User: A lone tryptophan sits among the tyrosines of this site on a DUF6273 domain-containing protein from Eubacteriales. How does a nanobody fare there as its sequence changes?

Target sequence: MKKEITTTTAPAIEAGAKFTFGGIDWIALEVAPDYVLSLAADVIEQRAFDTKEKNDFASSSLRAYLNGEFLKRLVKAGAPEAAFIPLNIDLTSDDGLKDYGTDTAKIGLISCEQYRRFRSIIPNASDWWWTCTPYSTERNGYARIVRYVSTDGTLLSNYAYHGSSGVRPLCCLKSEILVSAYDEEAKKRSDALDMMKHLAAAFDVKPEEVFSEGRE

Starting nanobody: EVQLVESGGGLVQPGGSLRLSCAASGFTLRDFDIAWFRQAPGKEREGVSGIDPYRGDTYYADSVKGRFTISSDNAKNTVYLQMNSLRPEDTAVYYCARMLDFSPDRLALRGYAYWGKGTLVTVSS

Backbone model:
Amino acid sequence: MKKEITTTTAPAIEAGAKFTFGGIDWIALEVAPDYVLSLAADVIEQRAFDTKEKNDFASSSLRAYLNGEFLKRLVKAGAPEAAFIPLNIDLTSDDGLKDYGTDTAKIGLISCEQYRRFRSIIPNASDWWWTCTPYSTERNGYARIVRYVSTDGTLLSNYAYHGSSGVRPLCCLKSEILVSAYDEEAKKRSDALDMMKHLAAAFDVKPEEVFSEGRE
Amino acid sequence: EVQLVESGGGLVQPGGSLRLSCAASGFTLRDFDIAWFRQAPGKEREGVSGIDPYRGDTYYADSVKGRFTISSDNAKNTVYLQMNSLRPEDTAVYYCARMLDFSPDRLALRGYAYWGKGTLVTVSS
């Protein structure tokens, strides 16, 4: 029967590769034996950075959303919560102030430093989108301004409360679980194809007739 | 496609009034600062007035404070500049633009994009 089942292994994920996980397309930014740092391939929706107008990601409404409702959506779409290695999120402002420190969360946003480092493999998005990097902090009177990225890839700044800026989540995925989920999906497709072949044989119908007719 | 279209310019006597309109399309006005700039013959384009339609915050160049009033109608996706007590030095082409990049000077030219074609205001006897 099949080699067909042939033993297809999940494709190796390399930096810059696009893959689907949790119902969302991702770009692999950094690949190690045990993890894949992943950025959403495009903007997934628009949201204000913070409904209380602050540029501190750790206390922001966007962080709460990403690690609450959004994470639940990923899990419901097949991304087990155990796959998400908590990020260490550096909230150093773009002018170098460490007033907000770091944050730890399963879902985050890319920093300006990370964006610059991975710029060559991050595709431009269909809309403007938030980083987690503050423009500056209350020390300089700029507690409401966040660095964000335009559709041509330019780093710019906007008010944290603007609700039309895009969200492009960042996460760190366990390689073992990611590979396992990919293999499971491939098996489902193989099993479905086998079932279609089995039914076609039982009723003396050729597989190409099934696909061209599209009946069910 | 983001577009801004100015209208309402014309010839007016010193001390007169005009109301300029900036009609926005391709984006939700409420989510972006919009500002008016002007360029007189032989001069650099300069900021006149801006508005954050989300909070309703308004700001003005010193030369127009007390004479000009900026407002927005988010339902019509339109920003207005009411210009009163006009002077010959207000003669310019007036442009509206959308904030692209925050600047501590909220009327800094480099922070704005998606410029309209402009509308001419002439203040003359």
């Amino acid at each position: 029967m099949k080699k067909e089942i042939t033993t297809t292994t999940a494709p190796a994920i390399e930096a810059g590769a696009k893959f689907t996980f949790g119902g969302i397309d991702w770009i692999a930014l950094e690949v190690a034996p045990d993890y894949v740092l992943s950025l959403a391939a495009d903007v997934i929706e628009q949201r204000a950075f913070d409904t209380k107008e602050k540029n501190d990601f750790a206390s922001s409404s966007l962080r709460a959303y990403l690690n609450g409702e959004f994470l639940k959506r990923l899990v419901k779409a097949g991304a087990p919560e155990a796959a998400f290695i908590p990020l260490n999120i550096d909230l150093t402002s773009d002018d170098g102030l460490k007033d907000y420190g770091t944050d730890t969360a399963k879902i985050g946003l890319i920093s300006c430093e990370q964006y610059r480092r991975f710029r060559s493999i991050i595709p431009n998005a269909s809309d403007w989108w938030w980083t987690c990097t503050p423009y500056s902090t209350e020390r300089n009177g700029y507690a409401r301004i966040v660095r964000y990225v335009s559709t041509d890839g330019t780093l710019l700044s906007n008010y944290a409360y603007h609700g039309s800026s895009g969200v492009r989540p960042l996460c760190c995925l366990k390689s073992e679980i990611l590979v396992s989920a990919y293999d499971e999906e491939a098996k489902k497709r193989s099993d479905a194809l086998d079932m279609m072949k089995h039914l076609a044989a039982a009723f003396d119908v050729k597989p190409e007739e099934v696909f061209s007719e599209g009946r069910e | 496609e983001v577009q801004l279209v100015e209208s309402g310019g014309g010839l007016v006597q010193p001390g007169g009034s005009l109301r300029l309109s900036c009609a926005a399309s391709g984006f939700t006005l409420r989510d972006f600062d919009i500002a008016w700039f002007r360029q007189a013959p032989g001069k650099e384009r300069e900021g006149v007035s801006g508005i954050d339609p989300y909070r309703g915050d308004t700001y003005y160049a010193d030369s127009v404070k007390g004479r000009f009033t900026i407002s927005s109608d988010n339902a019509k996706n339109t920003v207005y500049l009411q210009m009163n007590s006009l002077r010959p030095e207000d003669t310019a082409v007036y442009y509206c633009a959308r904030m692209l990049d925050f600047s501590p000077d909220r009327l800094a030219l480099r922070g704005y994009a998606y410029w309209g074609k402009g509308t001419l205001v002439t203040v003359s006897s």

Reply: The effect of each change is inferred from computed structures, so neither structures nor outcomes are measured. Numbering is sequential along each chain, without an antibody scheme. The site spans strands and loops around that tryptophan, the target's Trp128, and all three binder CDR loops reach it. The starting nanobody is the first working design, against which each mutant is compared until one replaces it.

User: What happens with p.Asp31Glu and p.Asp33Ser in CDR1, plus p.Arg106Ile in CDR3?

Reply: Binder Asp31 hydrogen-bonds to target His162 and Ser164, Asp33 grazes Tyr159 and His162, and Arg106 hydrogen-bonds to Tyr159. Predicted binding is greatly reduced. No reliable pose emerges, so the cause cannot be traced to one change.

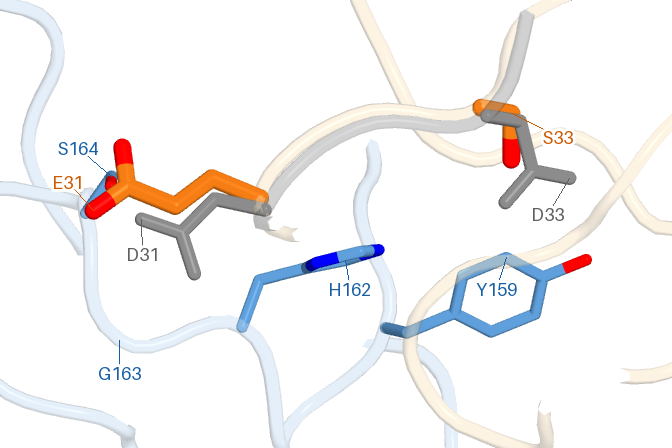
The p.Asp31Glu and p.Asp33Ser changes, overlaid on the earlier pose near target Tyr159, His162, Gly163 and Ser164, with old side chains gray, new ones orange and target residues blue. Here and below, any dashes link polar atoms that lie close in one sampled model; the text counts only contacts that most of the models share.

User: How about p.Asp52Gly in CDR2, with p.Arg98Gly and p.Tyr114Thr in CDR3?

Reply: Binder Asp52 rests against target Tyr161 and hydrogen-bonds to it, while Arg98 and Tyr114 only brush Trp128. The modelled interaction gets much weaker, and the nanobody cannot be placed with confidence. Introducing glycines may loosen the loops, besides removing the Tyr161 bond.

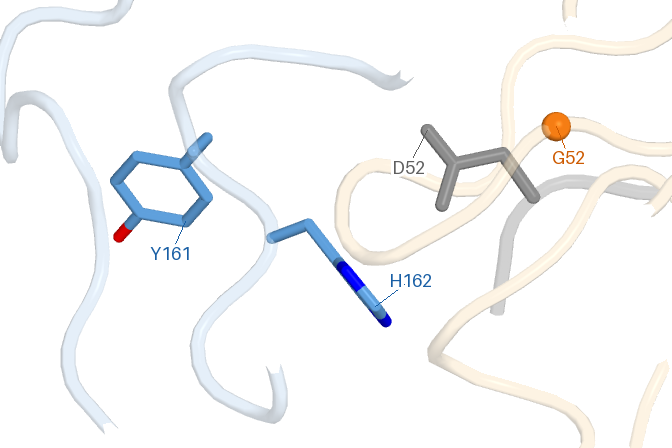
The p.Asp52Gly change beside target Tyr161 and His162.

User: And p.Arg30Ser with p.Arg55Tyr?

Reply: Binder Arg30 in CDR1 has no lasting contact. Arg55 in CDR2 forms a salt bridge with target Glu53 and leans on Tyr161, though it lies near the like-charged Arg144. Predicted affinity falls. Ser30 skims His162, while Tyr55 hydrogen-bonds to Glu53 and touches Tyr161. A neutral bond may be a poor substitute for the charge pair.

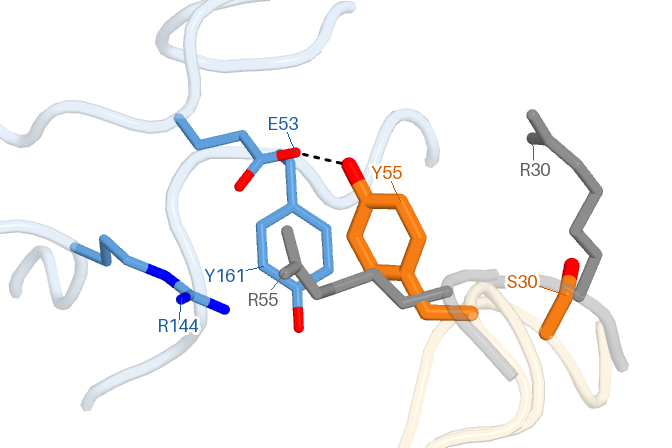
The p.Arg55Tyr and p.Arg30Ser changes, with target Glu53, Arg144 and Tyr161.

User: What if p.Arg55Tyr comes with p.Tyr54Asp and p.Leu100Asp?

Reply: Like Arg55, binder Tyr54 lies against target Tyr161. Leu100 in CDR3 contacts Trp128 and Leu156, and its backbone hydrogen-bonds to Tyr148. This mutant is inferior by the score. Asp54 hardly reaches Tyr161, Tyr55 has no stable partner, and Asp100 keeps Trp128 and the backbone bond but loses Leu156. A carboxylate probably suits that hydrophobic patch poorly, although the CDR2 losses could matter as much.

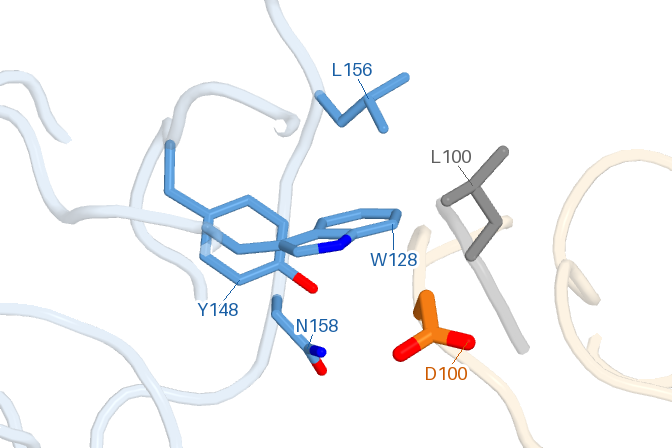
The p.Leu100Asp change among target Trp128, Tyr148, Leu156 and Asn158.

User: What do p.Phe32Thr and p.Leu100Gly do?

Reply: Binder Phe32 in CDR1 sits against target Ser164, and Leu100 covers Trp128 and Leu156. The pair is predicted to diminish binding. The pose shifts: Thr32 and Asp33 hydrogen-bond to target His162, Asp31 trades its bonds for one to Gly163, and Pro104 leaves Tyr142. Gly100 retains only the backbone bond to Tyr148, so the new polar contacts may not repay the lost hydrophobic packing.

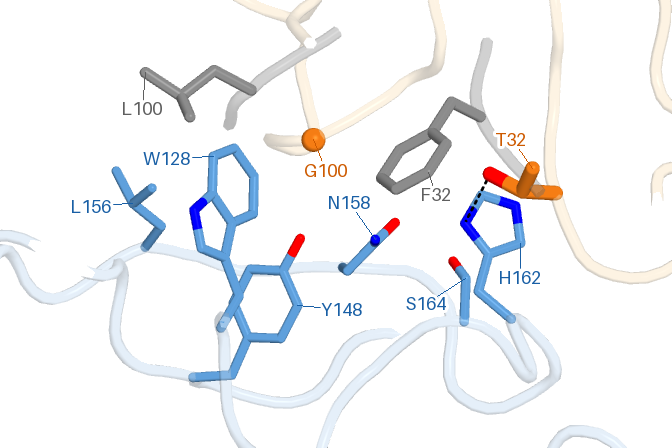
The p.Leu100Gly and p.Phe32Thr changes, with target Trp128, Tyr148, Leu156, His162 and Ser164.

User: Where does combining p.Asp31Glu, p.Asp52Tyr and p.Leu100Phe lead?

Reply: In the working design, Asp31 bonds to target His162 and Ser164, Asp52 bonds to Tyr161, and Leu100 meets Trp128 and Leu156. Predicted affinity rises, and this mutant becomes the working design. Glu31 lies along Tyr161 and His162 and hydrogen-bonds to the Gly163 backbone. Tyr52 hydrogen-bonds to Glu53 and rests on Tyr159, while Phe100 preserves the leucine's contacts. Binder Asp33 also gains a bond to Tyr159, though Arg55 leaves Tyr161. The larger side chains plausibly fill the interface better, but their shares cannot be separated here.

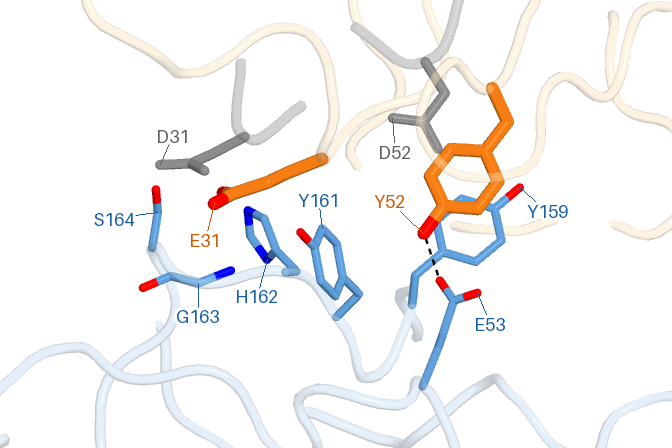
The p.Asp31Glu and p.Asp52Tyr changes, with target Glu53, Tyr159, Tyr161, His162 and Gly163.

User: From there, what about p.Arg30Phe, p.Tyr52Phe and p.Phe102Leu?

Reply: Binder Arg30 now hydrogen-bonds to target Tyr161, and Tyr52 to Glu53. Phe102 in CDR3 nestles among Tyr135, Tyr142, Ile145, Ser157 and Tyr159, pairing backbone to backbone with Ser157. Predicted binding is sharply reduced, with no trustworthy pose. Losing the hydroxyl at 52, the ring at 102 or the arginine's bond could each contribute.

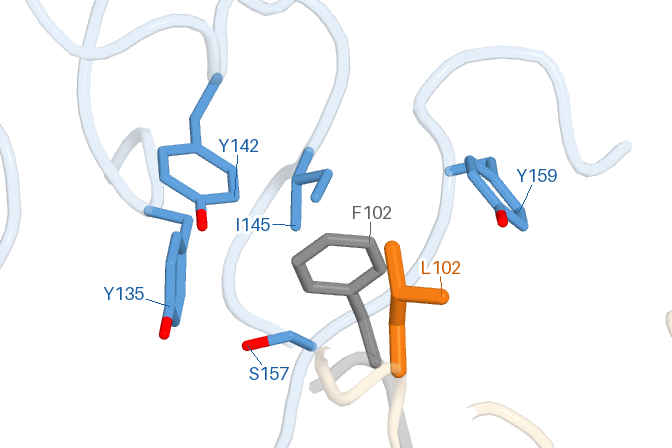
The p.Phe102Leu change amid target Tyr135, Tyr142, Ile145, Ser157 and Tyr159.

User: Suppose p.Arg55Tyr is paired with the reversion p.Phe100Leu?

Reply: Binder Arg55 bridges to target Glu53 and lies against Arg144. Phe100 contacts Trp128 and Leu156, with its backbone bonded to Tyr148. The mutant is far inferior by the score. Tyr55 hydrogen-bonds to Glu53 and still touches Arg144, while Leu100 keeps only Trp128. Every mutant so far with Tyr55 fares worse, which suggests the salt bridge matters, but that change never comes alone.

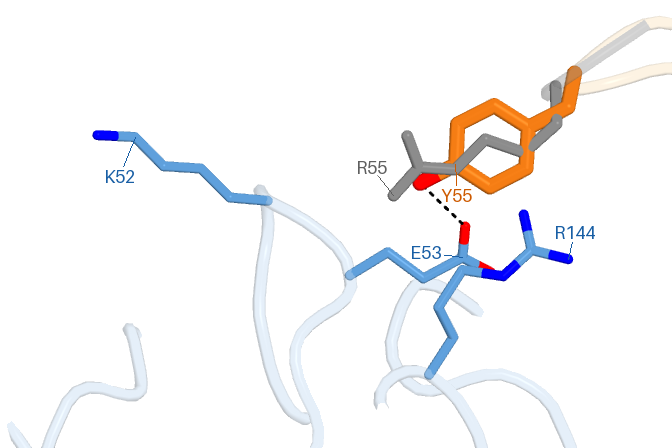
The p.Arg55Tyr change near target Lys52, Glu53 and Arg144.

User: How does p.Arg30Ala with p.Tyr54His compare?

Reply: Binder Arg30 hydrogen-bonds to target Tyr161, and Tyr54 touches both Glu53 and Tyr161. The modelled interaction gets stronger, so both changes enter the working design. Ala30 makes no steady contact, and His54 keeps only Tyr161. The contacts don't explain the gain, but the bond from Arg30 appears dispensable.

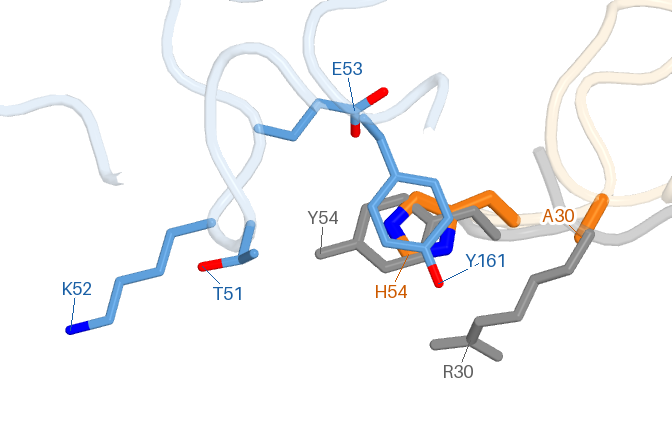
The p.Tyr54His and p.Arg30Ala changes, with target Thr51, Lys52, Glu53 and Tyr161.

User: What does p.Pro104Tyr do alone?

Reply: Binder Pro104 in CDR3 rests on target Tyr135. Predicted binding is essentially unchanged, and the working design keeps proline. Tyr104 merely grazes Tyr135 and Tyr142, so its ring seems to add little useful packing.

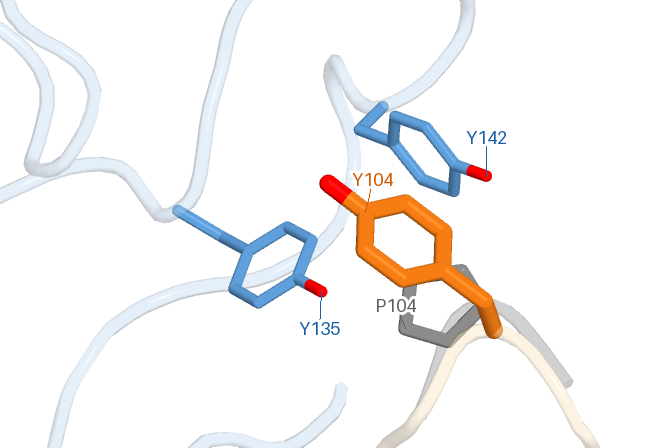
The p.Pro104Tyr change next to target Tyr135 and Tyr142.

User: And the single reversion p.Tyr52Asp?

Reply: Binder Tyr52 hydrogen-bonds to target Glu53 and lies against it and Tyr159. Reverting it is predicted to diminish binding. Asp52 bonds to Tyr161 instead, and binder Glu31 leaves Tyr161 and gains a bond to Ser164. This isolates the value of tyrosine here, probably because it both covers Tyr159 and donates a hydrogen bond to an acid that aspartate would repel.

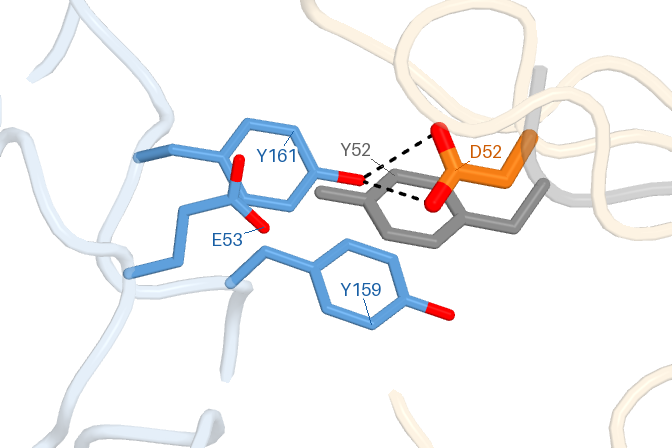
The p.Tyr52Asp change, with target Glu53, Tyr159 and Tyr161.

User: What comes of p.Arg98Lys, p.Phe102Leu and p.Pro104Ile, all in CDR3?

Reply: Binder Arg98 has no consistent contact, Phe102 sits among target Tyr135, Tyr142, Ile145 and Ser157, and Pro104 touches Tyr135. Predicted affinity falls steeply, and no dependable pose is found. Both mutants carrying Leu102 end this way, which casts suspicion on the missing ring without isolating it.

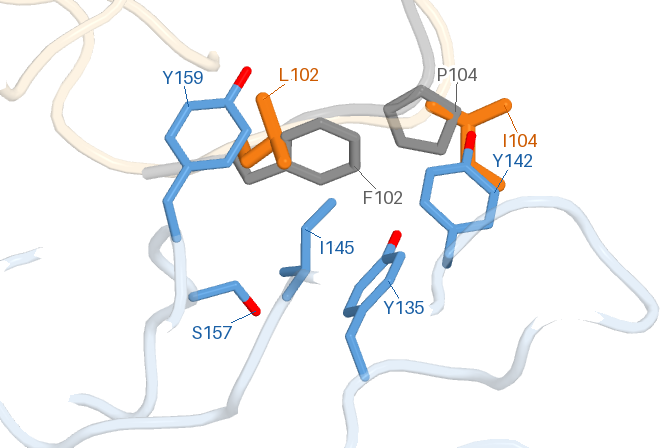
The p.Phe102Leu and p.Pro104Ile changes, with target Tyr135, Tyr142, Ile145, Ser157 and Tyr159.

User: What about p.Phe32Ile by itself?

Reply: Binder Phe32 now lies against target His162. The mutant is superior by the score and takes over as the working design. Ile32 touches the same histidine, so the contacts offer no clear reason. A compact, branched hydrophobe may simply fit better.

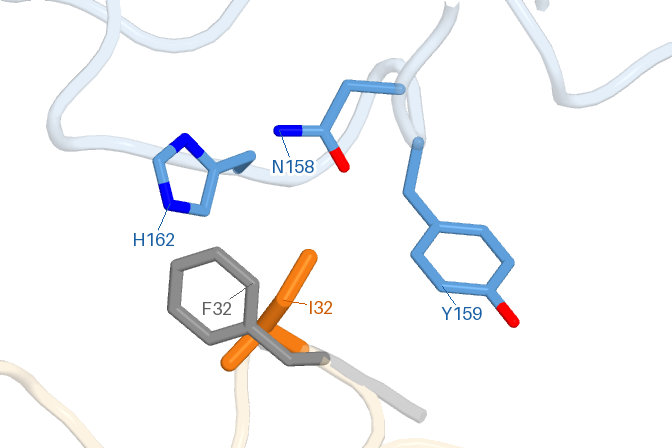
The p.Phe32Ile change near target Asn158, Tyr159 and His162.

User: How do p.Tyr52Trp and p.Asp57Ser fare in CDR2?

Reply: Binder Tyr52 engages target Glu53 and Tyr159, and Asp57 forms a salt bridge with Arg144. Predicted binding is greatly reduced. Trp52 keeps Tyr159 but loses Glu53, and Ser57 finds no lasting partner. Binder His54 picks up a bond to Glu53 and Ile32 reaches Tyr159, while Glu31 leaves Tyr161. Losing the salt bridge, the tyrosine's bond or both likely outweighs those gains.

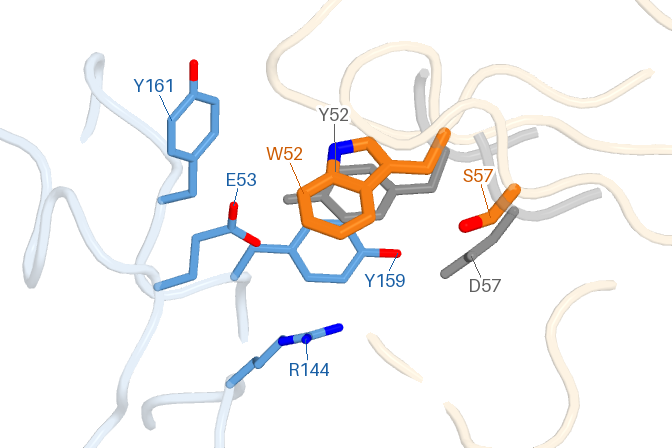
The p.Tyr52Trp and p.Asp57Ser changes, with target Glu53, Arg144, Tyr159 and Tyr161.

User: What is the effect of p.Asp101Gly?

Reply: Binder Asp101 in CDR3 rests on target Leu156 and hydrogen-bonds to the Ser157 backbone. The modelled interaction gets far weaker. Gly101 only skims Tyr148, Ser157 and Asn158. Its neighbours suffer too: Met99 loses target Tyr159, Phe100 loses its bond to Tyr148, and Phe102 loses Tyr135 while picking up Asn158. The aspartate probably holds this stretch of the loop in register with the target strand.

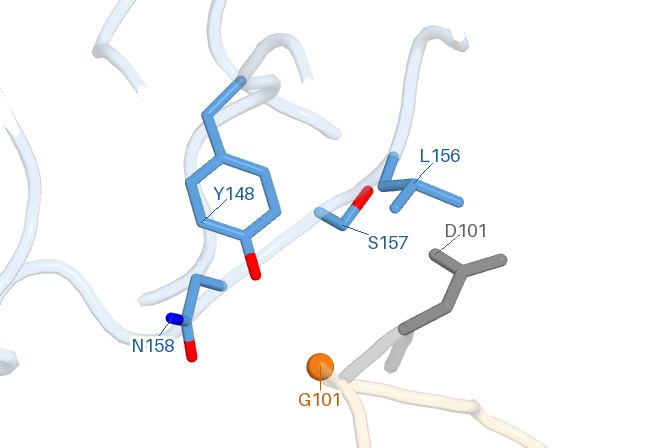
The p.Asp101Gly change beside target Tyr148, Leu156, Ser157 and Asn158.

User: And p.Phe102Ser?

Reply: Binder Phe102 contacts target Tyr135, Tyr142, Ile145, Ser157 and Tyr159, with a backbone bond to Ser157. This change alone is predicted to diminish binding severely, leaving no credible pose. Serine could still offer the backbone bond, so the likely loss is the large ring filling that aromatic pocket, consistent with the Leu102 mutants.

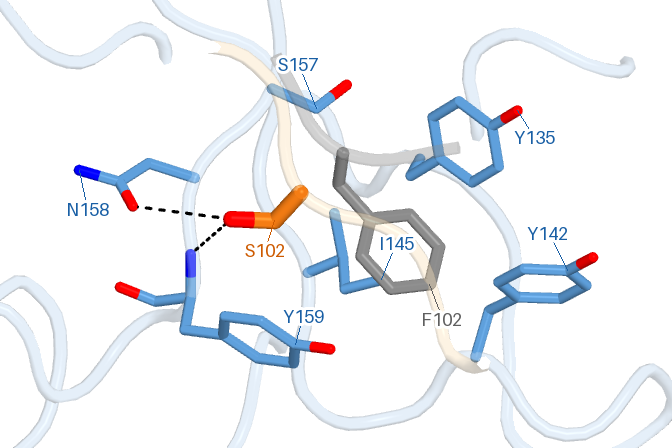
The p.Phe102Ser change amid target Tyr135, Tyr142, Ile145, Ser157 and Tyr159.

User: What does p.Pro104Phe give?

Reply: Binder Pro104 now lies against both target Tyr135 and Tyr142. Predicted affinity falls, so proline stays. Phe104 makes only glancing contact with them, as Tyr104 does. Neither ring seems to settle there, and the contacts don't explain why tyrosine is neutral in the earlier working design while phenylalanine is costly in this one.

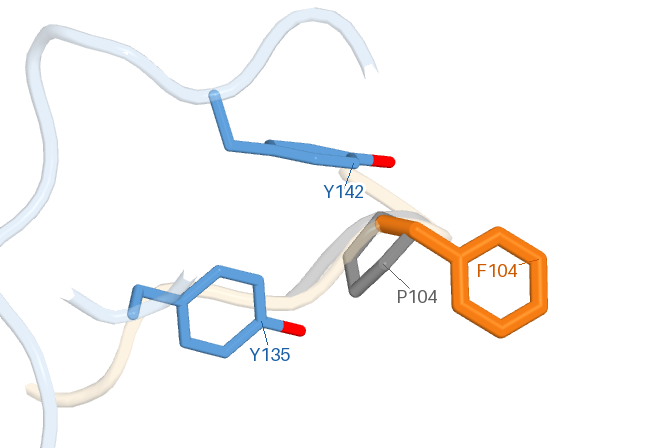
The p.Pro104Phe change next to target Tyr135 and Tyr142.

User: Which design is best overall, and what does this target want?

Reply: The best is the working design carrying p.Arg30Ala, p.Asp31Glu, p.Phe32Ile, p.Asp52Tyr, p.Tyr54His and p.Leu100Phe. Its predicted binding is greatly improved over the start, and its interface is modelled with confidence.

Final nanobody: EVQLVESGGGLVQPGGSLRLSCAASGFTLAEIDIAWFRQAPGKEREGVSGIYPHRGDTYYADSVKGRFTISSDNAKNTVYLQMNSLRPEDTAVYYCARMFDFSPDRLALRGYAYWGKGTLVTVSS

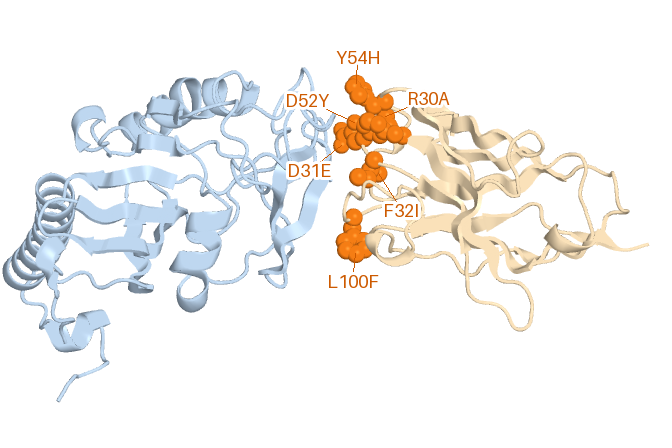
The whole final complex, with the target pale blue, the binder pale orange and side chains that differ from the start as orange spheres.

The predictions favor a CDR3 with phenylalanine at 102 in the pocket of target Tyr135, Tyr142, Ile145 and Tyr159, and aspartate at 101 bonding to the Ser157 backbone. Single changes support both. They also favor a large hydrophobe at 100 over Trp128 and Leu156, although phenylalanine is never isolated there. Proline suffices at 104.

In CDR2, they favor tyrosine at 52, spanning target Glu53 and Tyr159. Binder Arg55 and Asp57 complement target Glu53 and Arg144 and look worth keeping, on evidence from combined changes only. In CDR1, isoleucine at 32 is preferred to phenylalanine against His162. Binder Glu31 and His54 accompany gains and rest on target Tyr161, while position 30 needs no contact.

The predictions argue against shrinking 101 or 102, returning aspartate to 52 and placing phenylalanine at 104. More tentatively, they disfavor glycine or a charge at 100, and giving up either CDR2 salt bridge.